Q: One tyrosine stands out among the isoleucines and alanine of a helix in this target, a cysteine-rich CPCC domain-containing protein from Enterobacterales. How does the 93-residue minibinder meet it?

Target: MTVMTRRSALKIFSIYQVALLSKVDIDSLLFAEYNDKESGEPIMYESIYNDEVQDFLIDSHADVIFFGVSNEYLLSFLKKRFNCEFVILGDEPELNKCPCCGYLTLPQRGQYDVCPVCLWEDDGRSEEWIDSYSTANHSSLKDYRLLKLGEISKEDVFYRRGS

Starting binder: MKLLRNFVSLLAEVMGGQTFYTAVMEFLKVYSGLPQARRLYEIFKEAKDVEELIERLEEEAERYGDDEDYYDLIEELIKLFREKKDEIDFSLR

This is the structural model for those sequences.
């Protein structure tokens, strides 16, 4: 039984996911980070394989995009890819359940954070206000659920599900 | 490039010899858009055992000695595969 830290597992996972990104996806991520808006010209790079570009992509995936990835999902990835049993040291971060999709994705409730699974912009409402119109989402929570839950492929979701 | 060497070192730290070999092969495959990784991937595919792999890597290092980051990656691979040689069986790939 091989033991690794959550950080190492996330980094390994992120490297393999970054390798699958399309050029369009990479350009979008780099454009957002470089944020070169004043001249109207994007920041140019010679190669996506440049060390600084790859370090940014991998670190942003491990630290931000995959921040809430479950250890269970990471273990499943490692076993499937390398046919080896691992033990991960370190816990997932404490996250709140999204009221729309039920996944543990929100750092805080009511801060208008966007859930990465269903895109609900969290205004803090609960079941009590399920029918009320949400200006931020242009819909009630009830209607948003009906629209979005059919679009979620559960096997593609790497967050923990709330109970 | 330094990214490739750093990742190989990470894999060697956390994986045993056969799993390490598999992970390096998969890594080189997914990074084959980079010519250096593609050349190494072809070397790994063609070698019949660890001894031949090391010999081919030594040849590659000699040929590309002026590419410092690539040379350093190749030398690290040679070192790590020598260390793990007895744990790797190419017939199991």
């Amino acid at each position: 039984m091989t033991v690794m830290t959550r950080r190492s597992a996330l980094k390994i996972f992120s490297i393999y996911q970054v390798a699958l990104l399309s050029k369009v996806d990479i350009d979008s991520l780099l454009f957002a980070e470089y944020n070169d808006k004043e001249s109207g010209e994007p920041i140019m790079y010679e190669s996506i394989y440049n060390d600084e570009v790859q370090d940014f992509l991998i670190d942003s995936h491990a630290d931000v995009i995959f921040f809430g990835v479950s250890n269970e999902y990471l273990l499943s990835f490692l076993k499937k890819r390398f046919n080896c049993e691992f033990v991960i040291l370190g816990d997932e971060p404490e996250l709140n359940k999204c009221p729309c999709c039920g996944y543990l994705t929100l750092p805080q409730r009511g801060q208008y954070d966007v859930c990465p699974v269903c895109l609900w912009e969290d205004d803090g409402r609960s079941e009590e206000w399920i029918d009320s119109y949400s200006t931020a989402n242009h819909s009630s929570l009830k209607d948003y659920r009906l629209l979005k839950l059919g679009e979620i492929s559960k096997e593609d979701v790497f967050y923990r599900r709330g109970s | 490039m330094k990214l490739l060497r750093n990742f190989v070192s990470l894999l060697a730290e956390v994986m045993g010899g056969q799993t390490f070999y598999t992970a390096v092969m998969e890594f080189l495959k997914v990074y084959s858009g980079l010519p250096q990784a593609r050349r190494l991937y072809e070397i790994f595919k063609e070698a019949k055992d660890v001894e031949e792999l090391i010999e081919r890597l030594e040849e590659e290092a000699e040929r590309y000695g002026d590419d410092e980051d690539y040379y350093d990656l190749i030398e690290e691979l040679i070192k790590l595969f020598r260390e793990k040689k007895d744990e790797i069986d190419f017939s199991l790939r």

A: That is target Tyr16, part of a hydrophobic patch with Ile12, Ile15, Ala19 and Phe82, which the binder's first two helices cover. Every structure and binding effect here is computed by a predictive model, not measured.

Q: What do the binder mutations Arg5Lys and Val14Asn do together?

A: They give a predicted gain. In the first helix, Asn14 keeps valine's contact with target Met4 and also reaches Ile12, while position 5 has no stable partner either way. Binder Tyr31 loses target Ile15, so the contacts offer no clear explanation. This mutant becomes the parent, the basis for further mutations.

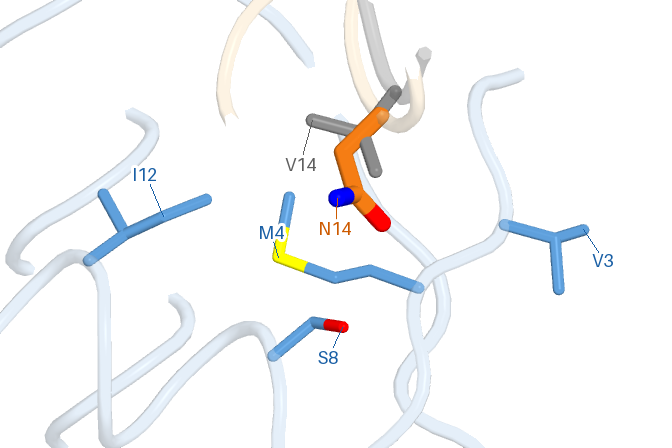
Val14Asn, with the old side chain gray, the new one orange, and target Val3, Met4, Ser8 and Ile12 blue. Each close-up shows one of several predicted models, with close polar atoms joined by dashes; the text goes by what most predictions agree on, which may be fewer bonds.

Q: And adding Asn6Glu, Ser32Gly and Leu34Tyr?

A: That is predicted to boost binding. Where Asn6 had no lasting contact, Glu6 forms a salt bridge with target Lys11 and rests against Ile15. In the loop after the second helix, Tyr34 still lies against target Tyr49 and adds a backbone hydrogen bond; position 32 stays uninvolved. The binder's N-terminal backbone also trades hydrogen bonds from target Asp51 to Gln54. The new charge pair and loop bond may both help, and all three mutations pass into the new parent.

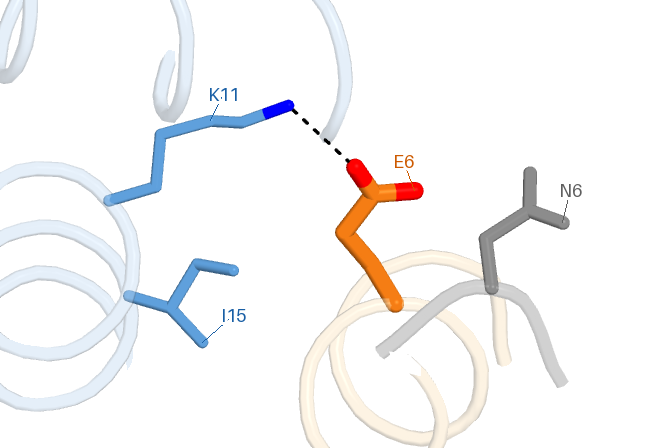
Asn6Glu beside target Lys11 and Ile15.

Q: How about Tyr31Asp with Leu73Phe?

A: This mutant underperforms the parent in silico. Tyr31, in the second helix, touches target Ala19 and Tyr49 and hydrogen-bonds to Gln54. The short, charged aspartate does none of this. That is the likelier cause, since position 73 in the fifth helix engages the target in neither form.

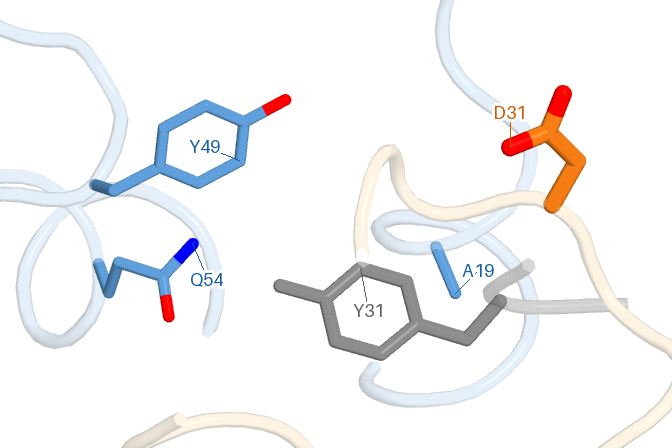
Tyr31Asp with target Ala19, Tyr49 and Gln54.

Q: What comes of Leu10Gln, Glu26Asp and Tyr34Met?

A: A predicted loss. Gln10 still meets target Lys11 and Ile12. Asp26 keeps the hydrogen bond to target Tyr16, exchanging contact with Phe82 for a salt bridge to Arg81. But Met34 lets go of target Tyr49, and binder Phe7 and Leu11 lose target Ile12, so thinner packing may outweigh the new bridge.

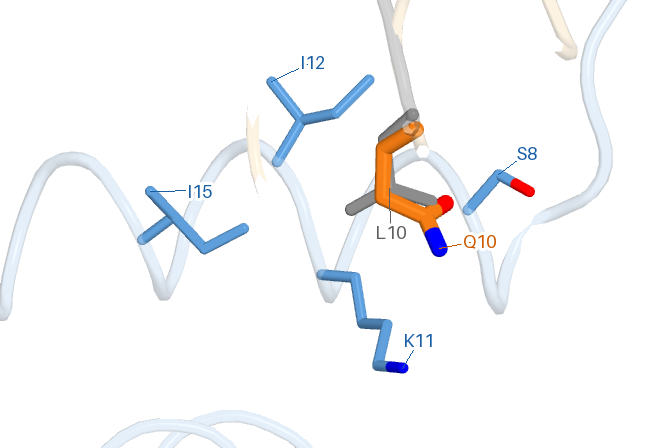
Leu10Gln near target Ser8, Lys11, Ile12 and Ile15.

Q: What if Glu6Asn and Tyr34Leu restore two starting residues, alongside Lys84Phe?

A: Binding is predicted to diminish sharply. Asn6 loses the bridge to target Lys11 and only grazes Ile15 and Ile58. Leu34 stays against target Tyr49 without the backbone bond. This supports the value of Glu6 and Tyr34, though position 84, off the interface in both forms, could act indirectly.

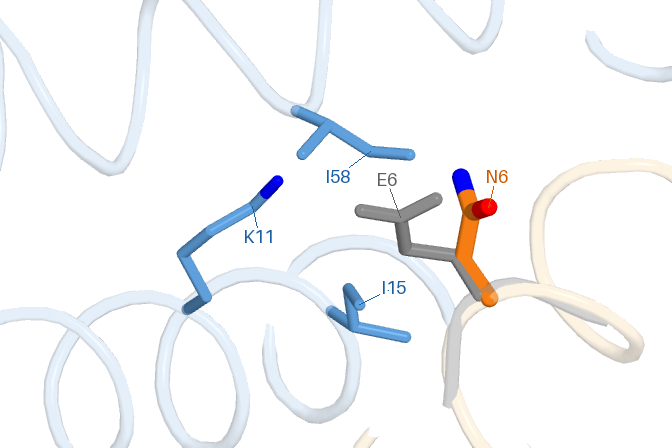
Glu6Asn with target Lys11, Ile15 and Ile58.

Q: How do Asn14Asp, Glu26Arg and Tyr34Trp fare?

A: They bring a large predicted loss, and the binder docks differently. Position 26 leaves target Tyr16 and Phe82 to pair with Asp51 and Asp55. Asp14 moves from target Met4 to a hydrogen bond with Tyr16, and Trp34 loses target Tyr49. The reversed charge may draw the second helix toward the acidic patch.

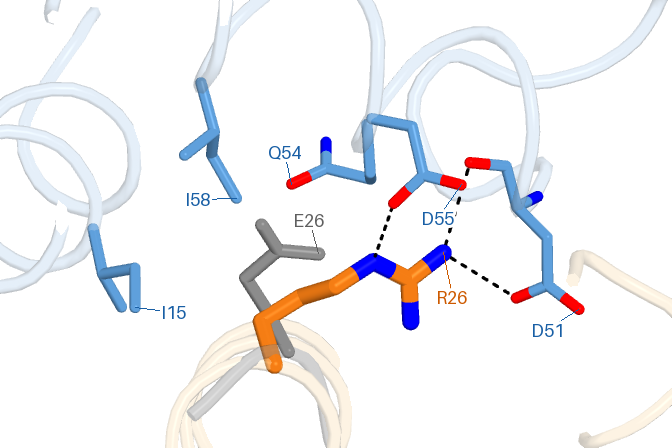
Glu26Arg near target Ile15, Asp51, Asp55 and Ile58, with the parent overlaid on the new pose.

Q: And Asn14Asp and Glu26Arg with Lys2Glu instead?

A: This set is predicted to impair binding severely. Lys2 forms a salt bridge with target Asp55, whereas Glu2 finds no steady partner. The binder again sits differently, with Arg26 bridging to target Asp51 and Asp55 and Asp14 off target Met4. The shared mutations are suspects, but neither is isolated.

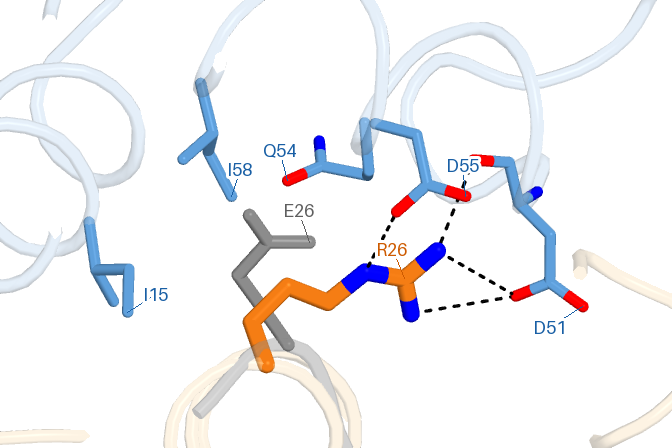
Glu26Arg by target Asp51, Gln54 and Asp55, with the parent superposed on the new pose.

Q: What about Leu3Glu and Tyr34His?

A: The pair underperforms badly in silico. Leu3 nestles among target Ile15, Val18, Ala19 and Ile58. Of these, Glu3 keeps only Ile58, and it puts its negative charge near target Asp55. The binder's N-terminal hydrogen bonds to target Gln54 also disappear. His34 preserves the contacts with target Tyr49, which points to position 3.

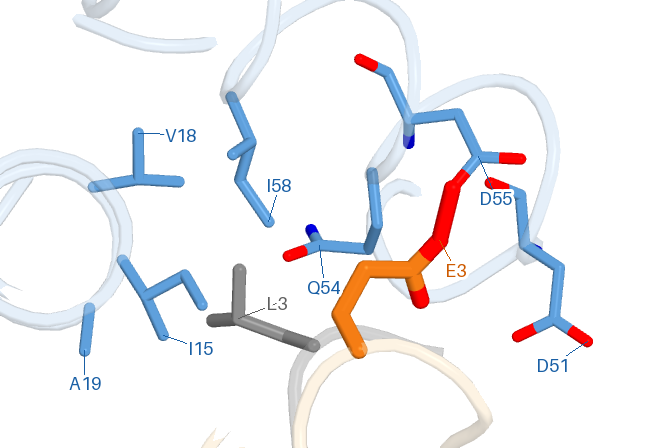
Leu3Glu among target Ile15, Val18, Ala19, Asp55 and Ile58.

Q: Where do Phe27Leu and Tyr31Asp lead?

A: To a large predicted loss, with no reliable placement of the binder. In the parent, Phe27 covers target Ile15, Tyr16 and Ala19, and Tyr31 continues that surface toward target Tyr49. Removing both rings plausibly strips the second helix of much of its grip.

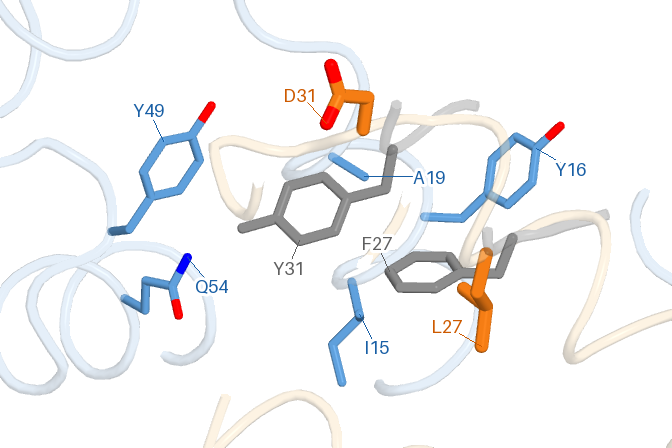
Phe27Leu and Tyr31Asp laid onto the parent's pose, with target Ile15, Tyr16, Ala19 and Tyr49.

Q: Suppose those positions take Phe27Tyr and Tyr31Trp, with Lys2Asp?

A: That is predicted to diminish binding greatly. In an altered pose, Tyr27 only brushes the target, and Trp31 meets target Ile15 in place of Ala19, Tyr49 and Gln54. Asp2 loses the bridge to target Asp55. The bigger side chains may fit poorly, or the acidic patch may repel the aspartate.

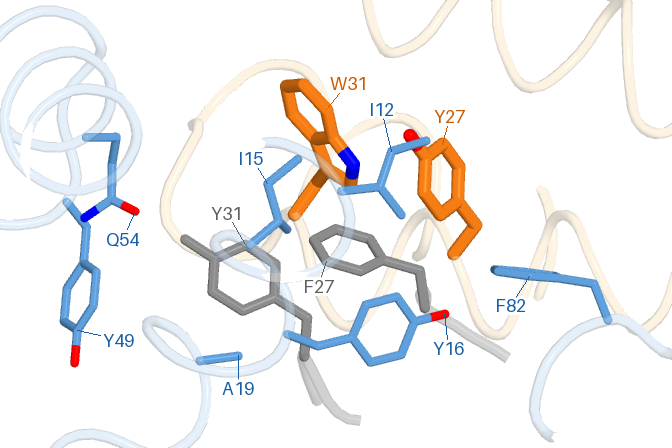
Phe27Tyr and Tyr31Trp with target Ile15, Tyr16, Ala19, Tyr49 and Phe82.

Q: What happens with Phe7Ser and Asn14Lys?

A: The predicted loss is large, and the binder's position becomes uncertain. Phe7 normally sits against target Ile12, Ile15 and Phe82, a space that small, polar serine is unlikely to fill. Lysine replacing the asparagine beside target Met4 may also contribute.

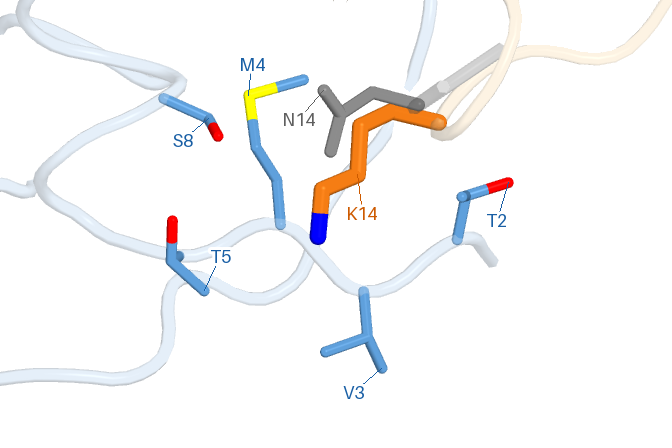
Asn14Lys laid onto the parent's pose, near target Thr2, Met4 and Ser8.

Q: And Phe7Gly with Met15Gln?

A: In silico, this underperforms by a wide margin, with no dependable docking. Glycine removes the ring and can loosen a helix, while glutamine makes polar a loop residue that lay against target Phe82 and Phe86. Either could be responsible.

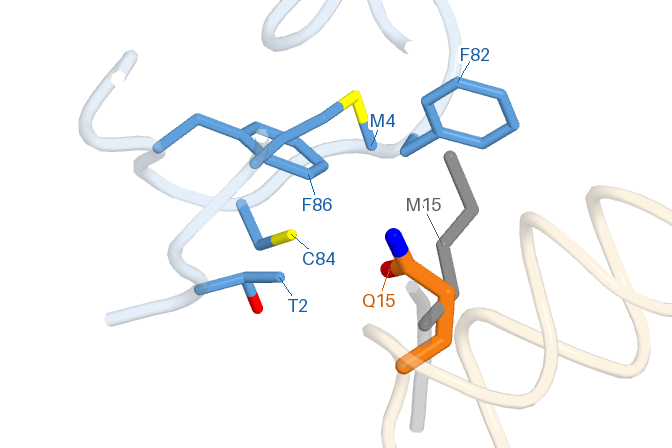
Met15Gln beside target Met4, Phe82, Cys84 and Phe86.

Q: How does Asn14His do with Thr19Phe?

A: They are predicted to impair binding strongly, and the contacts hardly explain why. His14 retains target Met4, and Phe19, in the second helix, retains target Cys84 and adds Asn83. The only contact lost is binder Leu11's with target Ile12.

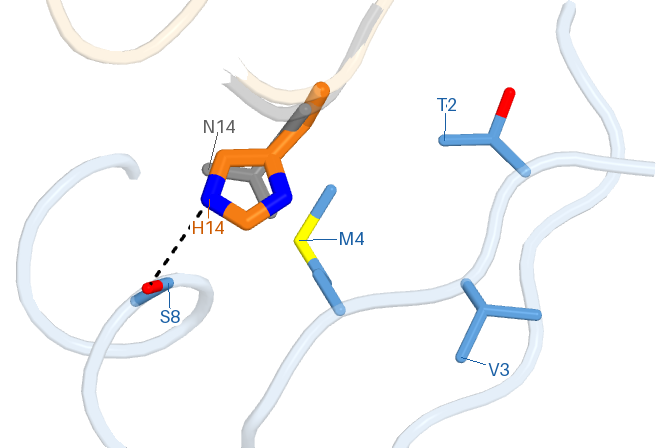
Asn14His with target Thr2, Val3, Met4 and Ser8.

Q: What of Glu26Gln, Phe27Leu and Tyr34Leu?

A: A steep predicted loss follows. The binder shifts: Gln26 gives up target Tyr16 and Phe82, Leu27 merely skims target Ile15, and Leu34 leaves target Tyr49. The N-terminal bonds to target Gln54 go too. Individually modest mutations seem to loosen several anchors at once.

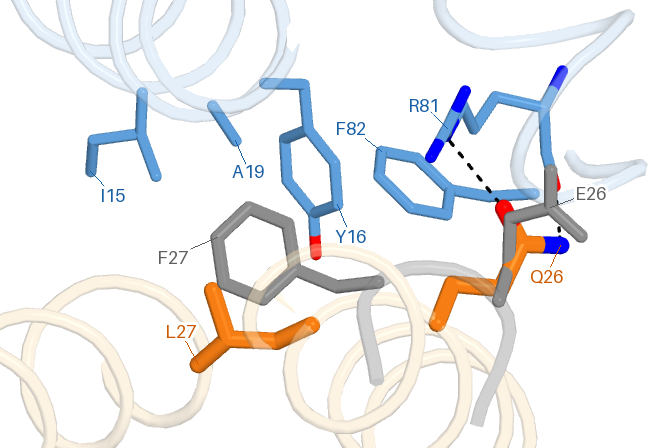
Glu26Gln and Phe27Leu near target Ile15, Tyr16, Arg81 and Phe82.

Q: And Glu6Asp, Phe27Leu and Val30Gly?

A: They heavily underperform the parent in silico. The binder reorients, with Asp6 missing target Lys11 and Leu27 moving to target Phe82. Val30 lay against target Tyr16 and Leu20, but glycine makes only faint contacts. The smaller side chains probably cannot sustain the original fit.

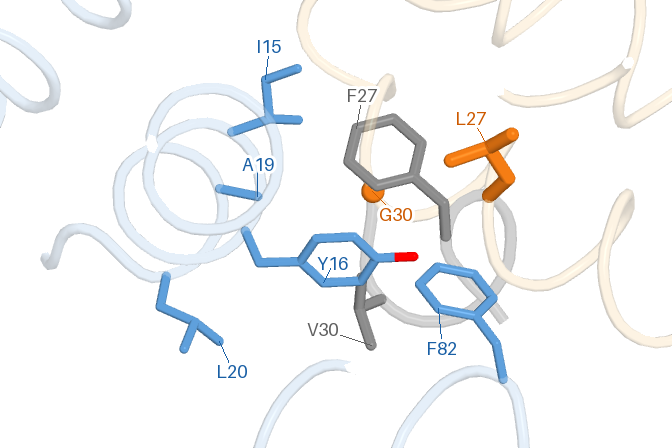
Phe27Leu and Val30Gly with target Ile15, Tyr16, Ala19, Leu20 and Phe82.

Q: Which design comes out best overall?

A: The one carrying Arg5Lys, Asn6Glu, Val14Asn, Ser32Gly and Leu34Tyr. It shows a large predicted gain over the start, with a confidently modelled interface.

Its sequence: MKLLKEFVSLLAENMGGQTFYTAVMEFLKVYGGYPQARRLYEIFKEAKDVEELIERLEEEAERYGDDEDYYDLIEELIKLFREKKDEIDFSLR

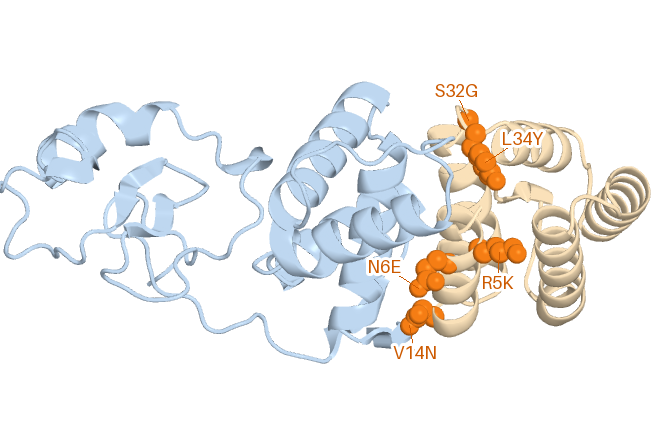
The whole final complex, with the target pale blue, the binder pale orange and side chains differing from the start as orange spheres.

Q: So what does this target want from a binder?

A: Mutations come in groups here, so individual roles are inferred. The predictions favor a hydrophobic center of binder Leu3, Phe7, Met15, Phe27 and Val30, covering the target's Ile12 to Leu20 stretch and Phe82. Around it, they favor tyrosines at 31 and 34 against target Tyr49, Glu6 opposite target Lys11, Lys2 opposite target Asp55, Glu26 bonded to target Tyr16, and Asn14 by target Met4. They disfavor making the central side chains smaller or more polar, placing acids at binder positions 2, 3 or 31, and putting arginine at 26, whose new salt bridges come with a different pose.